A lone tryptophan, set in a helix with loops nearby, marks this site on the target, an acyl carrier protein from Nostoc. The binder is a nanobody. Every structure and binding outcome here is a computed best guess, not a measurement.

Target: MELENLQIDSTLKISEVLKTKVTVAEIQAWLISYLASALEIASDEIDVTLPLHSYGLDSSAAVSLTGDLGDFLECQLEPDLLIDYPTIEALAQHLGDIEEITL

Starting nanobody: QLQLVETGGGLVKPGGSLRLSCVVSGFPISLLALAWVRQAPGKELEWVSTIFAFAGTTYYEDSVRGRFTISTDNAKNTLYLQMSSLKPEDTAVYYCARTGALNGYFVLGSGPWGQGTQVTVSS

Computed backbone of the complex, before any changes:
């Protein structure tokens, strides 16, 4: 059961819906920042059309990326998602369309 | 482990200004979406503002637009809410929270939540 009252110092879970849709551009910006940080390069060096494996990311990095991305999106993401959507551009577009699927 | 600690609340007169801070530990703020929410006595939790630190994109509830500014300092791993032209109806406990997306909408994360910081606007 979720608690709705934050005035009690022990809050278990508060659900609040911001009536703002997450956009493809926001997901893409997140992925660019993540990859740039992981590679220790500037964000403008990231090409969103290149396959992620071309940056030398191994399977451990793929698990970490999909785990952290899932935390941002509040959903479970399997690392094999990167097989079907191997670029930042393709992955962000796919994830930005998720609302149509769940409706 | 992600930890969020709010500070900077206080008593101010109507028309005054106050800056709230939220120090983030355990994860780079530059990869987070963060929100300020508030709860006035006897009222439901109200969303105030959100920033996508990775994109620099900001969103505001209509009643605070133009008076409040959300921002981050990535070097200090700190979120801010600059409040100006404060009104008695801004009186509340203010919380910072991680936000995420659920079914295409931004939602407040399940935690962690801090104890909040009290803002009181009174003559």
């Amino acid at each position: 059961m979720e608690l709705e009252n934050l005035q009690i110092d022990s809050t278990l879970k508060i659900s609040e819906v911001l009536k703002t849709k997450v956009t493809v551009a926001e997901i893409q910006a997140w992925l660019i920042s993540y990859l740039a940080s992981a590679l220790e390069i500037a964000s403008d060096e990231i090409d969103v059309t290149l396959p992620l494996h071309s940056y030398g990311l191994d399977s451990s990095a793929a698990v970490s990326l999909t785990g952290d991305l899932g935390d941002f999106l509040e959903c479970q993401l399997e690392p094999d998602l990167l097989i079907d959507y191997p670029t930042i551009e393709a992955l962000a577009q796919h994830l930005g369309d998720i609302e149509e699927i769940t409706l | 482990q992600l930890q969020l600690v709010e500070t900077g609340g206080g008593l101010v007169k109507p028309g005054g200004s106050l800056r709230l801070s939220c120090v983030v530990s355990g994860f780079p703020i530059s990869l987070l979406a963060l929100a300020w929410v508030r709860q006035a006595p006897g009222k439901e939790l109200e969303w105030v503002s959100t920033i996508f630190a990775f994109a620099g994109t900001t969103y505001y509830e209509d009643s605070v637009r133009g008076r409040f500014t959300i921002s981050t300092d990535n070097a200090k791993n700190t979120l801010y809410l600059q409040m100006s032209s404060l009104k008695p109806e801004d009186t509340a406990v203010y919380y910072c929270a991680r936000t995420g997306a659920l079914n295409g909408y931004f939602v407040l994360g399940s935690g962690p939540w801090g104890q909040g910081t009290q803002v009181t606007v009174s003559s």

Numbering is sequential along each chain and follows no antibody scheme. Substitutions are always made in the template, the best nanobody so far.

## Mutant 1

Q: Is A101E predicted to be a gain-of-affinity substitution?

A: No, it reduces predicted affinity. A small CDR3 side chain becomes acidic, but neither design docks convincingly, so contacts cannot explain the drop. The template stays.

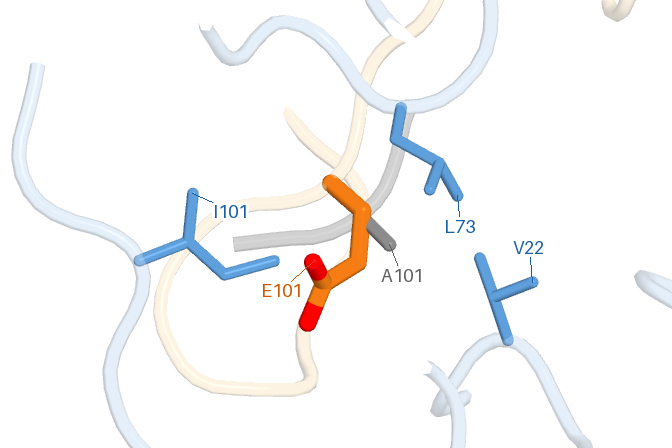
A101E with target Val22, Leu73 and Ile101; the old side chain is gray, the new one orange and the target's residues blue. These views use one predicted model apiece and draw its polar contacts as dashes; some don't hold up in repeat predictions, and the text doesn't count them.

## Mutant 2

Q: Are F54R, T99D and Y105F expected to increase affinity?

A: No; a decrease is expected. CDR2 trades a ring for a positive charge, while CDR3 gains an acid and loses a hydroxyl. Without a dependable pose, the cause remains open. All three are dropped.

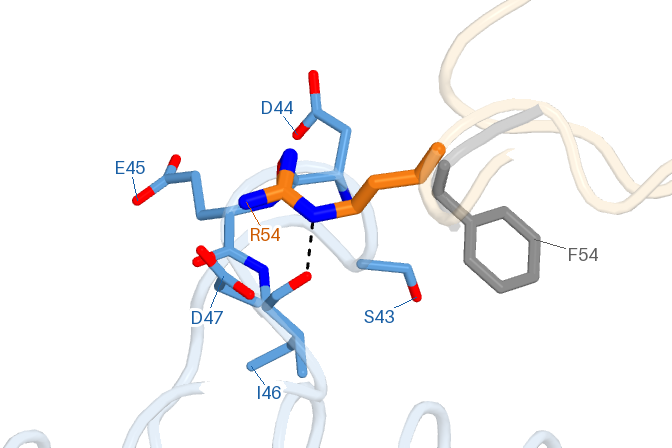
F54R with target Ser43 through Asp47, the old binder laid onto the new pose.

## Mutant 3

Q: Would the G104E, G109R mutant bind better or worse than the template?

A: Worse, by prediction. Charged residues replace two CDR3 glycines and may restrict the loop, though both complexes are too uncertain to tell. The glycines stay.

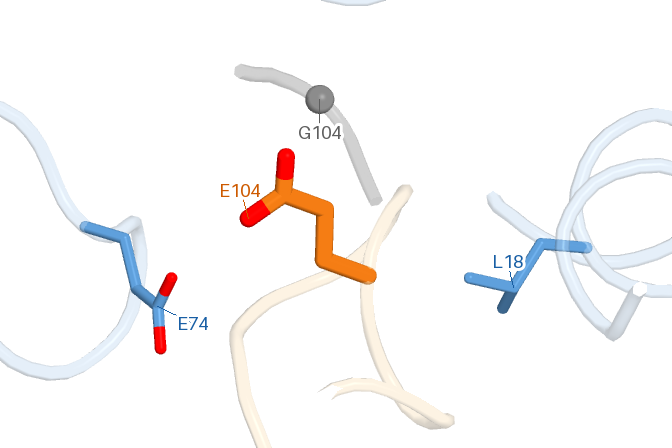
G104E with target Leu18 and Glu74, the old binder laid onto the new pose.

## Mutant 4

Q: Would you expect L31Y and Y59T to loosen the binder's hold?

A: Yes, the modelled hold loosens. CDR1 gains an aromatic ring and CDR2 loses one, with no trustworthy contacts to compare. Neither substitution is kept.

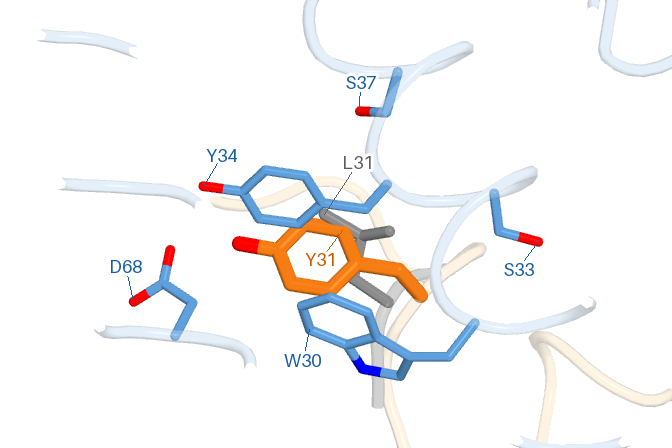
L31Y with target Trp30, Ser33 and Tyr34.

## Mutant 5

Q: How does predicted affinity change with A101V and F106Y?

A: It rises, and the nanobody now adopts a well-defined pose. In CDR3, Val101 rests against target Val22, Leu73 and Glu74, with a backbone hydrogen bond to that glutamate. Binder Tyr106 lies against target Val22 and Glu26 and hydrogen-bonds to the latter.

Valine adds nonpolar surface and tyrosine adds a hydroxyl, which plausibly suits a greasy patch edged with acids. Neither can be credited alone. This mutant becomes the template.

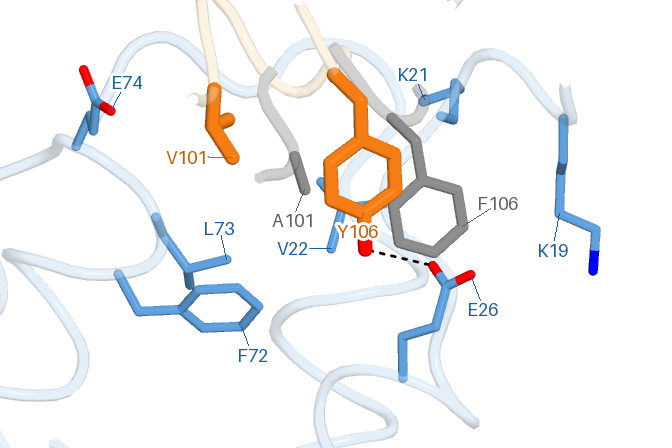
F106Y and A101V with target Val22, Glu26, Leu73 and Glu74.

## Mutant 6

Q: Are G104Q and Y105K predicted to bring a gain of affinity?

A: No, predicted affinity drops sharply. In the template's CDR3, Gly104 hydrogen-bonds backbone to backbone with target Val22, and Tyr105 leans on target Thr20 and Lys21. The mutant has no reliable placement. Glutamine may disturb the backbone pairing, or target Lys21 may repel the new lysine. The template stands.

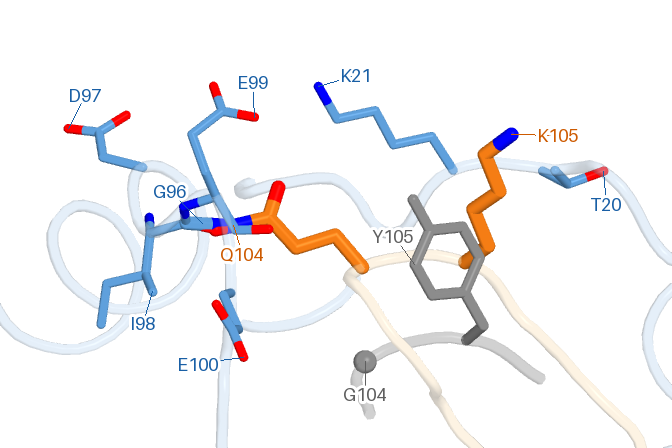
G104Q and Y105K with target Thr20 and Lys21.

## Mutant 7

Q: Are G100K, Y105T and Y106K expected to increase affinity?

A: No; a large decrease is expected. Binder Gly100 only grazes target Glu74, but the two CDR3 tyrosines cover target Thr20, Lys21, Val22 and Glu26. Losing their rings and the hydrogen bond to Glu26 may be why docking becomes uncertain. The set is discarded.

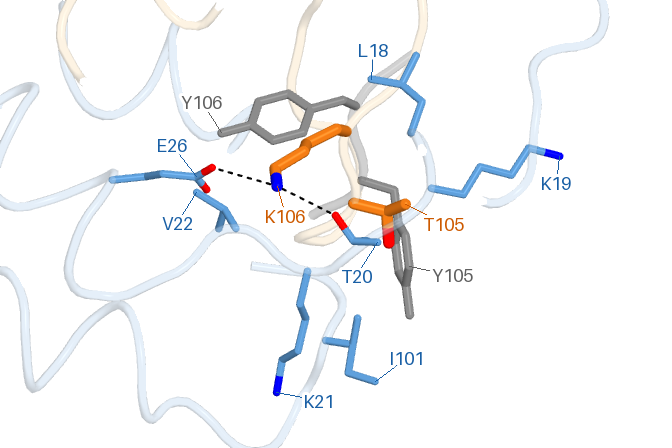
Y106K and Y105T with target Thr20, Lys21, Val22 and Glu26.

## Mutant 8

Q: Would the L31N, F52R, V101K mutant bind better or worse than the template?

A: Far worse, as modelled, and its pose is unclear. In the template, CDR1 Leu31 sits against target Trp30, Ser33 and Tyr34, CDR2 Phe52 brushes target Glu26, and Val101 meets target Val22 and Leu73. Polar replacements probably suit the nonpolar contacts poorly, though their effects cannot be separated. None is kept.

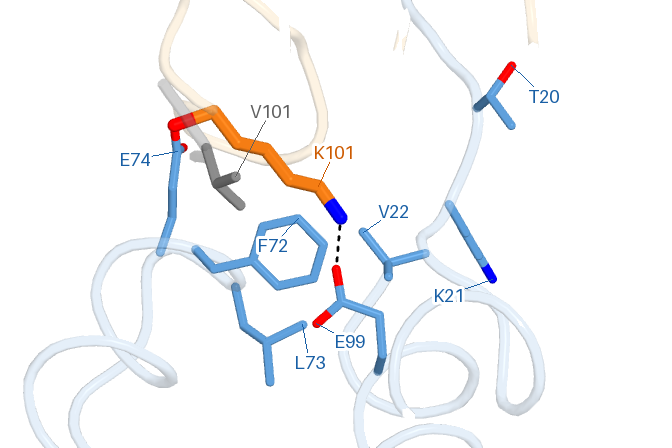
V101K with target Val22, Phe72, Leu73 and Glu74.

## Mutant 9

Q: Would you expect F54V and G100R to loosen the binder's hold?

A: Yes, the predicted hold loosens greatly. CDR2 Phe54 nestles among target Glu26, Ala29, Trp30 and Phe72, a space valine may be too small to fill. The mutant docks unconvincingly, leaving the arginine's part unknown. The template is unchanged.

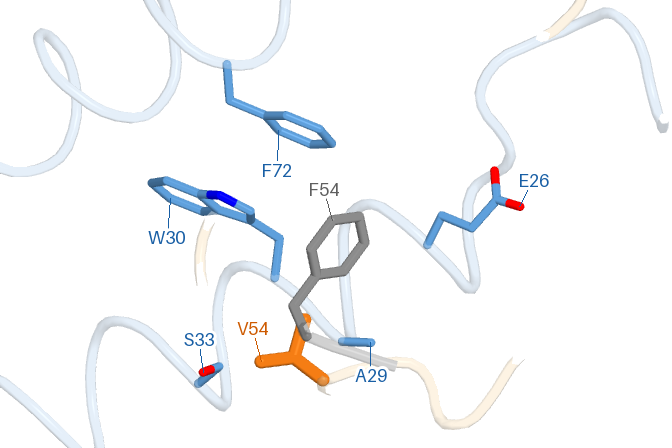
F54V laid onto the earlier pose, with target Glu26, Ala29, Trp30 and Phe72.

## Mutant 10

Q: What happens to predicted affinity with F54Q alone?

A: It falls steeply, and this single substitution is enough to unsettle the pose. A flexible amide presumably cannot replace a flat, nonpolar ring against target Trp30 and Phe72. Binder Phe54 stays.

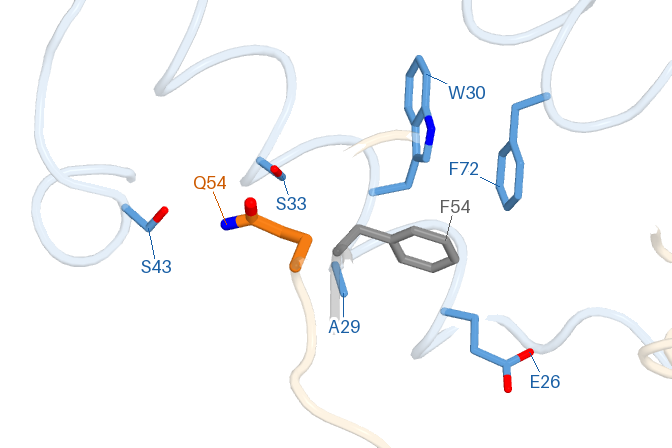
F54Q laid onto the earlier pose, with target Ala29, Trp30 and Phe72.

## Mutant 11

Q: Is T99V predicted to be a gain-of-affinity substitution?

A: Yes, predicted affinity improves greatly. Neither residue at this CDR3 position touches the target consistently, so contacts do not explain the gain. The pose moves, and binder Tyr59 leaves target Leu18. Exchanging a hydroxyl for a methyl may help the base of the loop pack internally. Val99 joins the template.

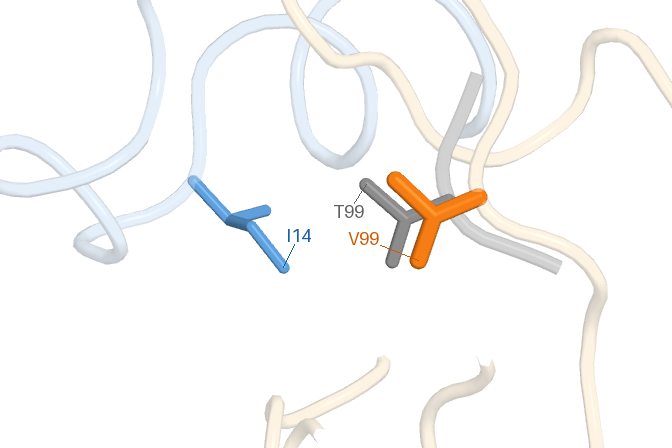
T99V with target Ile14.

## Mutant 12

Q: Are V101A and N103G expected to increase affinity?

A: No; a large decrease is expected. Binder Ala101 still reaches target Leu73 but loses Val22 and Glu74, including the backbone hydrogen bond. Binder Gly103 gives up the asparagine's faint contact with target Ile101 and Leu103. In the altered pose, binder Tyr106 picks up target Phe72, apparently too little to offset lost packing or a floppier CDR3. Both substitutions are dropped.

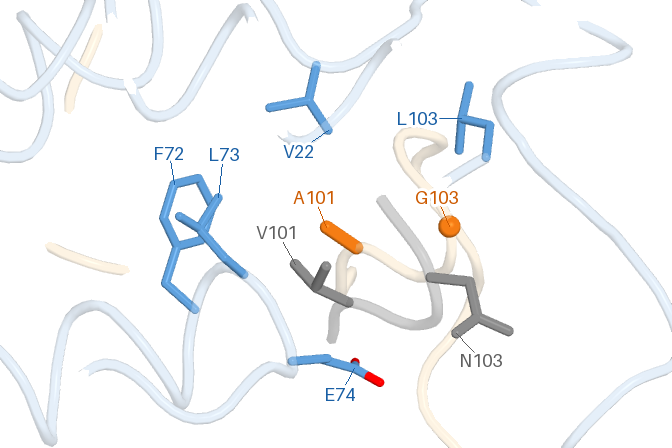
V101A and N103G with target Val22, Leu73, Glu74 and Leu103.

## Mutant 13

Q: Would the L31F mutant bind better or worse than the template?

A: Worse, by prediction. Binder Phe31 keeps the backbone hydrogen bond to target Trp30 and the packing against Trp30, Ser33 and Tyr34, and also reaches target Ser37. These contacts do not explain the loss, but the pose changes, suggesting that the larger ring compromises the overall fit. Leucine stays.

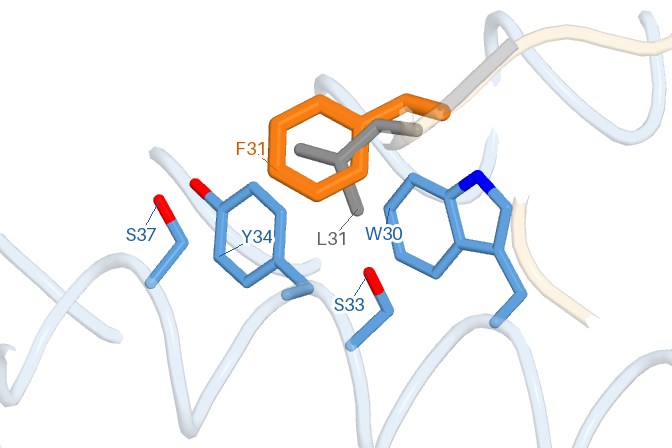
L31F with target Trp30, Ser33, Tyr34 and Ser37.

## Mutant 14

Q: Would you expect F52L, V99I and G100R to loosen the binder's hold?

A: No, the modelled hold tightens. Binder Arg100 forms a salt bridge with target Glu74, which glycine hardly reaches. Binder Leu52 settles against target Glu26, whereas this template's Phe52 has no lasting target contact. Ile99, like valine, makes none either. The pose adjusts, costing binder Val101 its backbone hydrogen bond to target Glu74.

Charge pairing is a plausible reason for the gain, but no mutant isolates it. All three enter the template.

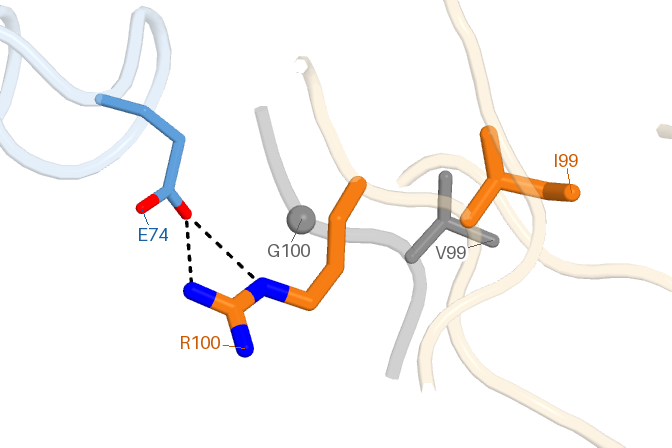
G100R and V99I with target Glu74.

## Mutant 15

Q: How does predicted affinity respond to F54L and Y59Q?

A: It falls sharply, and no clear pose remains. In this template, Phe54 adds a backbone hydrogen bond to target Ser33 to its packing, and Tyr59 again touches target Leu18. Removing both CDR2 rings probably weakens two separate nonpolar contacts. The template is retained.

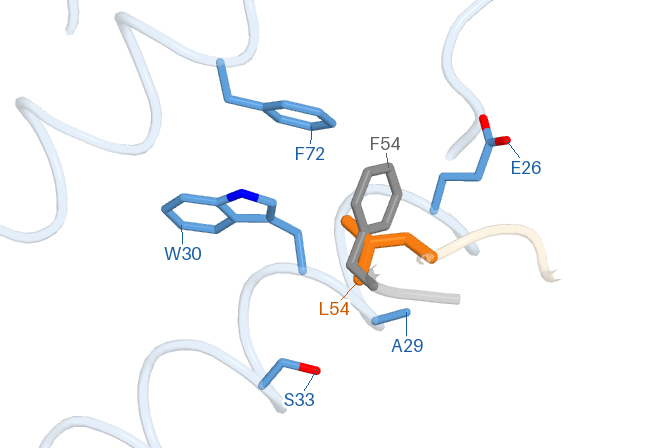
F54L with target Trp30, Ser33 and Phe72.

## Mutant 16

Q: Are L31I and F54L predicted to bring a gain of affinity?

A: No, they greatly reduce predicted affinity and leave the docking doubtful. Both original side chains contact target Trp30. Their replacements remain hydrophobic, so shape seems to matter too. Sharing F54L with the previous mutant casts suspicion on it without clearing L31I. Neither is kept.

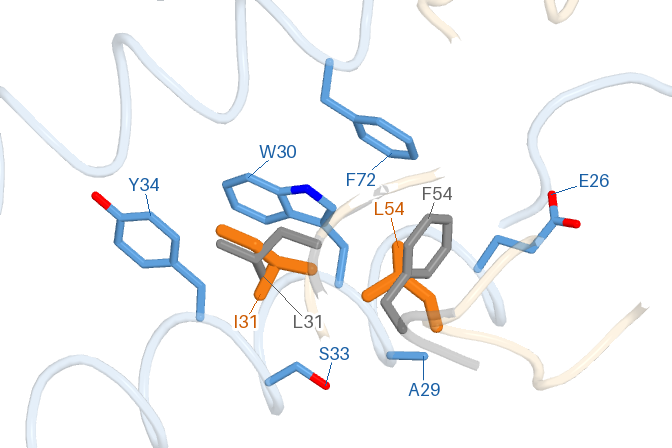
F54L and L31I with target Trp30, Tyr34 and Phe72.

## Mutant 17

Q: Are F54Y, G104R and L108W expected to increase affinity?

A: No; a large decrease is expected, with no credible pose. Each adds bulk at an existing contact: a hydroxyl on the ring beside target Trp30, a long side chain where glycine pairs with target Val22, and an indole where CDR3 Leu108 meets target Ile14 and Val17. Any could crowd the interface. The template stays.

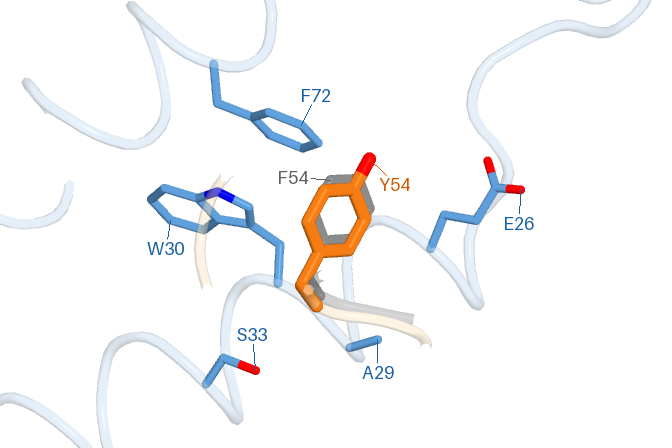
F54Y with target Glu26, Ala29, Trp30 and Phe72.

## What the target wants

The best design overall is mutant 14, which carries F52L, T99I, G100R, A101V and F106Y. It is predicted to bind far better than the start, through a confidently modelled interface.

Its sequence: QLQLVETGGGLVKPGGSLRLSCVVSGFPISLLALAWVRQAPGKELEWVSTILAFAGTTYYEDSVRGRFTISTDNAKNTLYLQMSSLKPEDTAVYYCARIRVLNGYYVLGSGPWGQGTQVTVSS

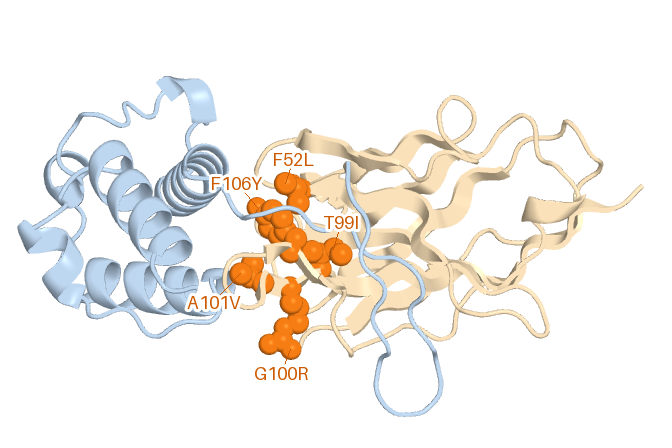
The whole final complex, with the target pale blue, the binder pale orange and side chains that differ from the start as orange spheres.

Around target Trp30, the predictions favor closely fitting nonpolar side chains: Leu31 and especially Phe54, for which every mutant carrying a replacement fares worse. In CDR3 they favor Val101 against target Val22, Phe72 and Leu73, Tyr106 hydrogen-bonded to target Glu26, and Gly104 and Tyr105 along target Thr20 to Val22. Binder Arg100 opposite target Glu74 and Leu52 beside target Glu26 are favored as part of a set. Binder position 99 does best with a branched hydrophobic residue, despite making no steady contact.

The nanobody's Val107, Leu108 and Tyr59, with framework Leu45, Trp47 and Trp113, cover the target's nonpolar loop residues between Leu6 and Leu18, though none is tested alone.

The predictions argue against shrinking or charging binder position 101, enlarging positions 31 and 104, or trading interface rings for polar side chains, with the caution that much of this evidence comes from combined substitutions.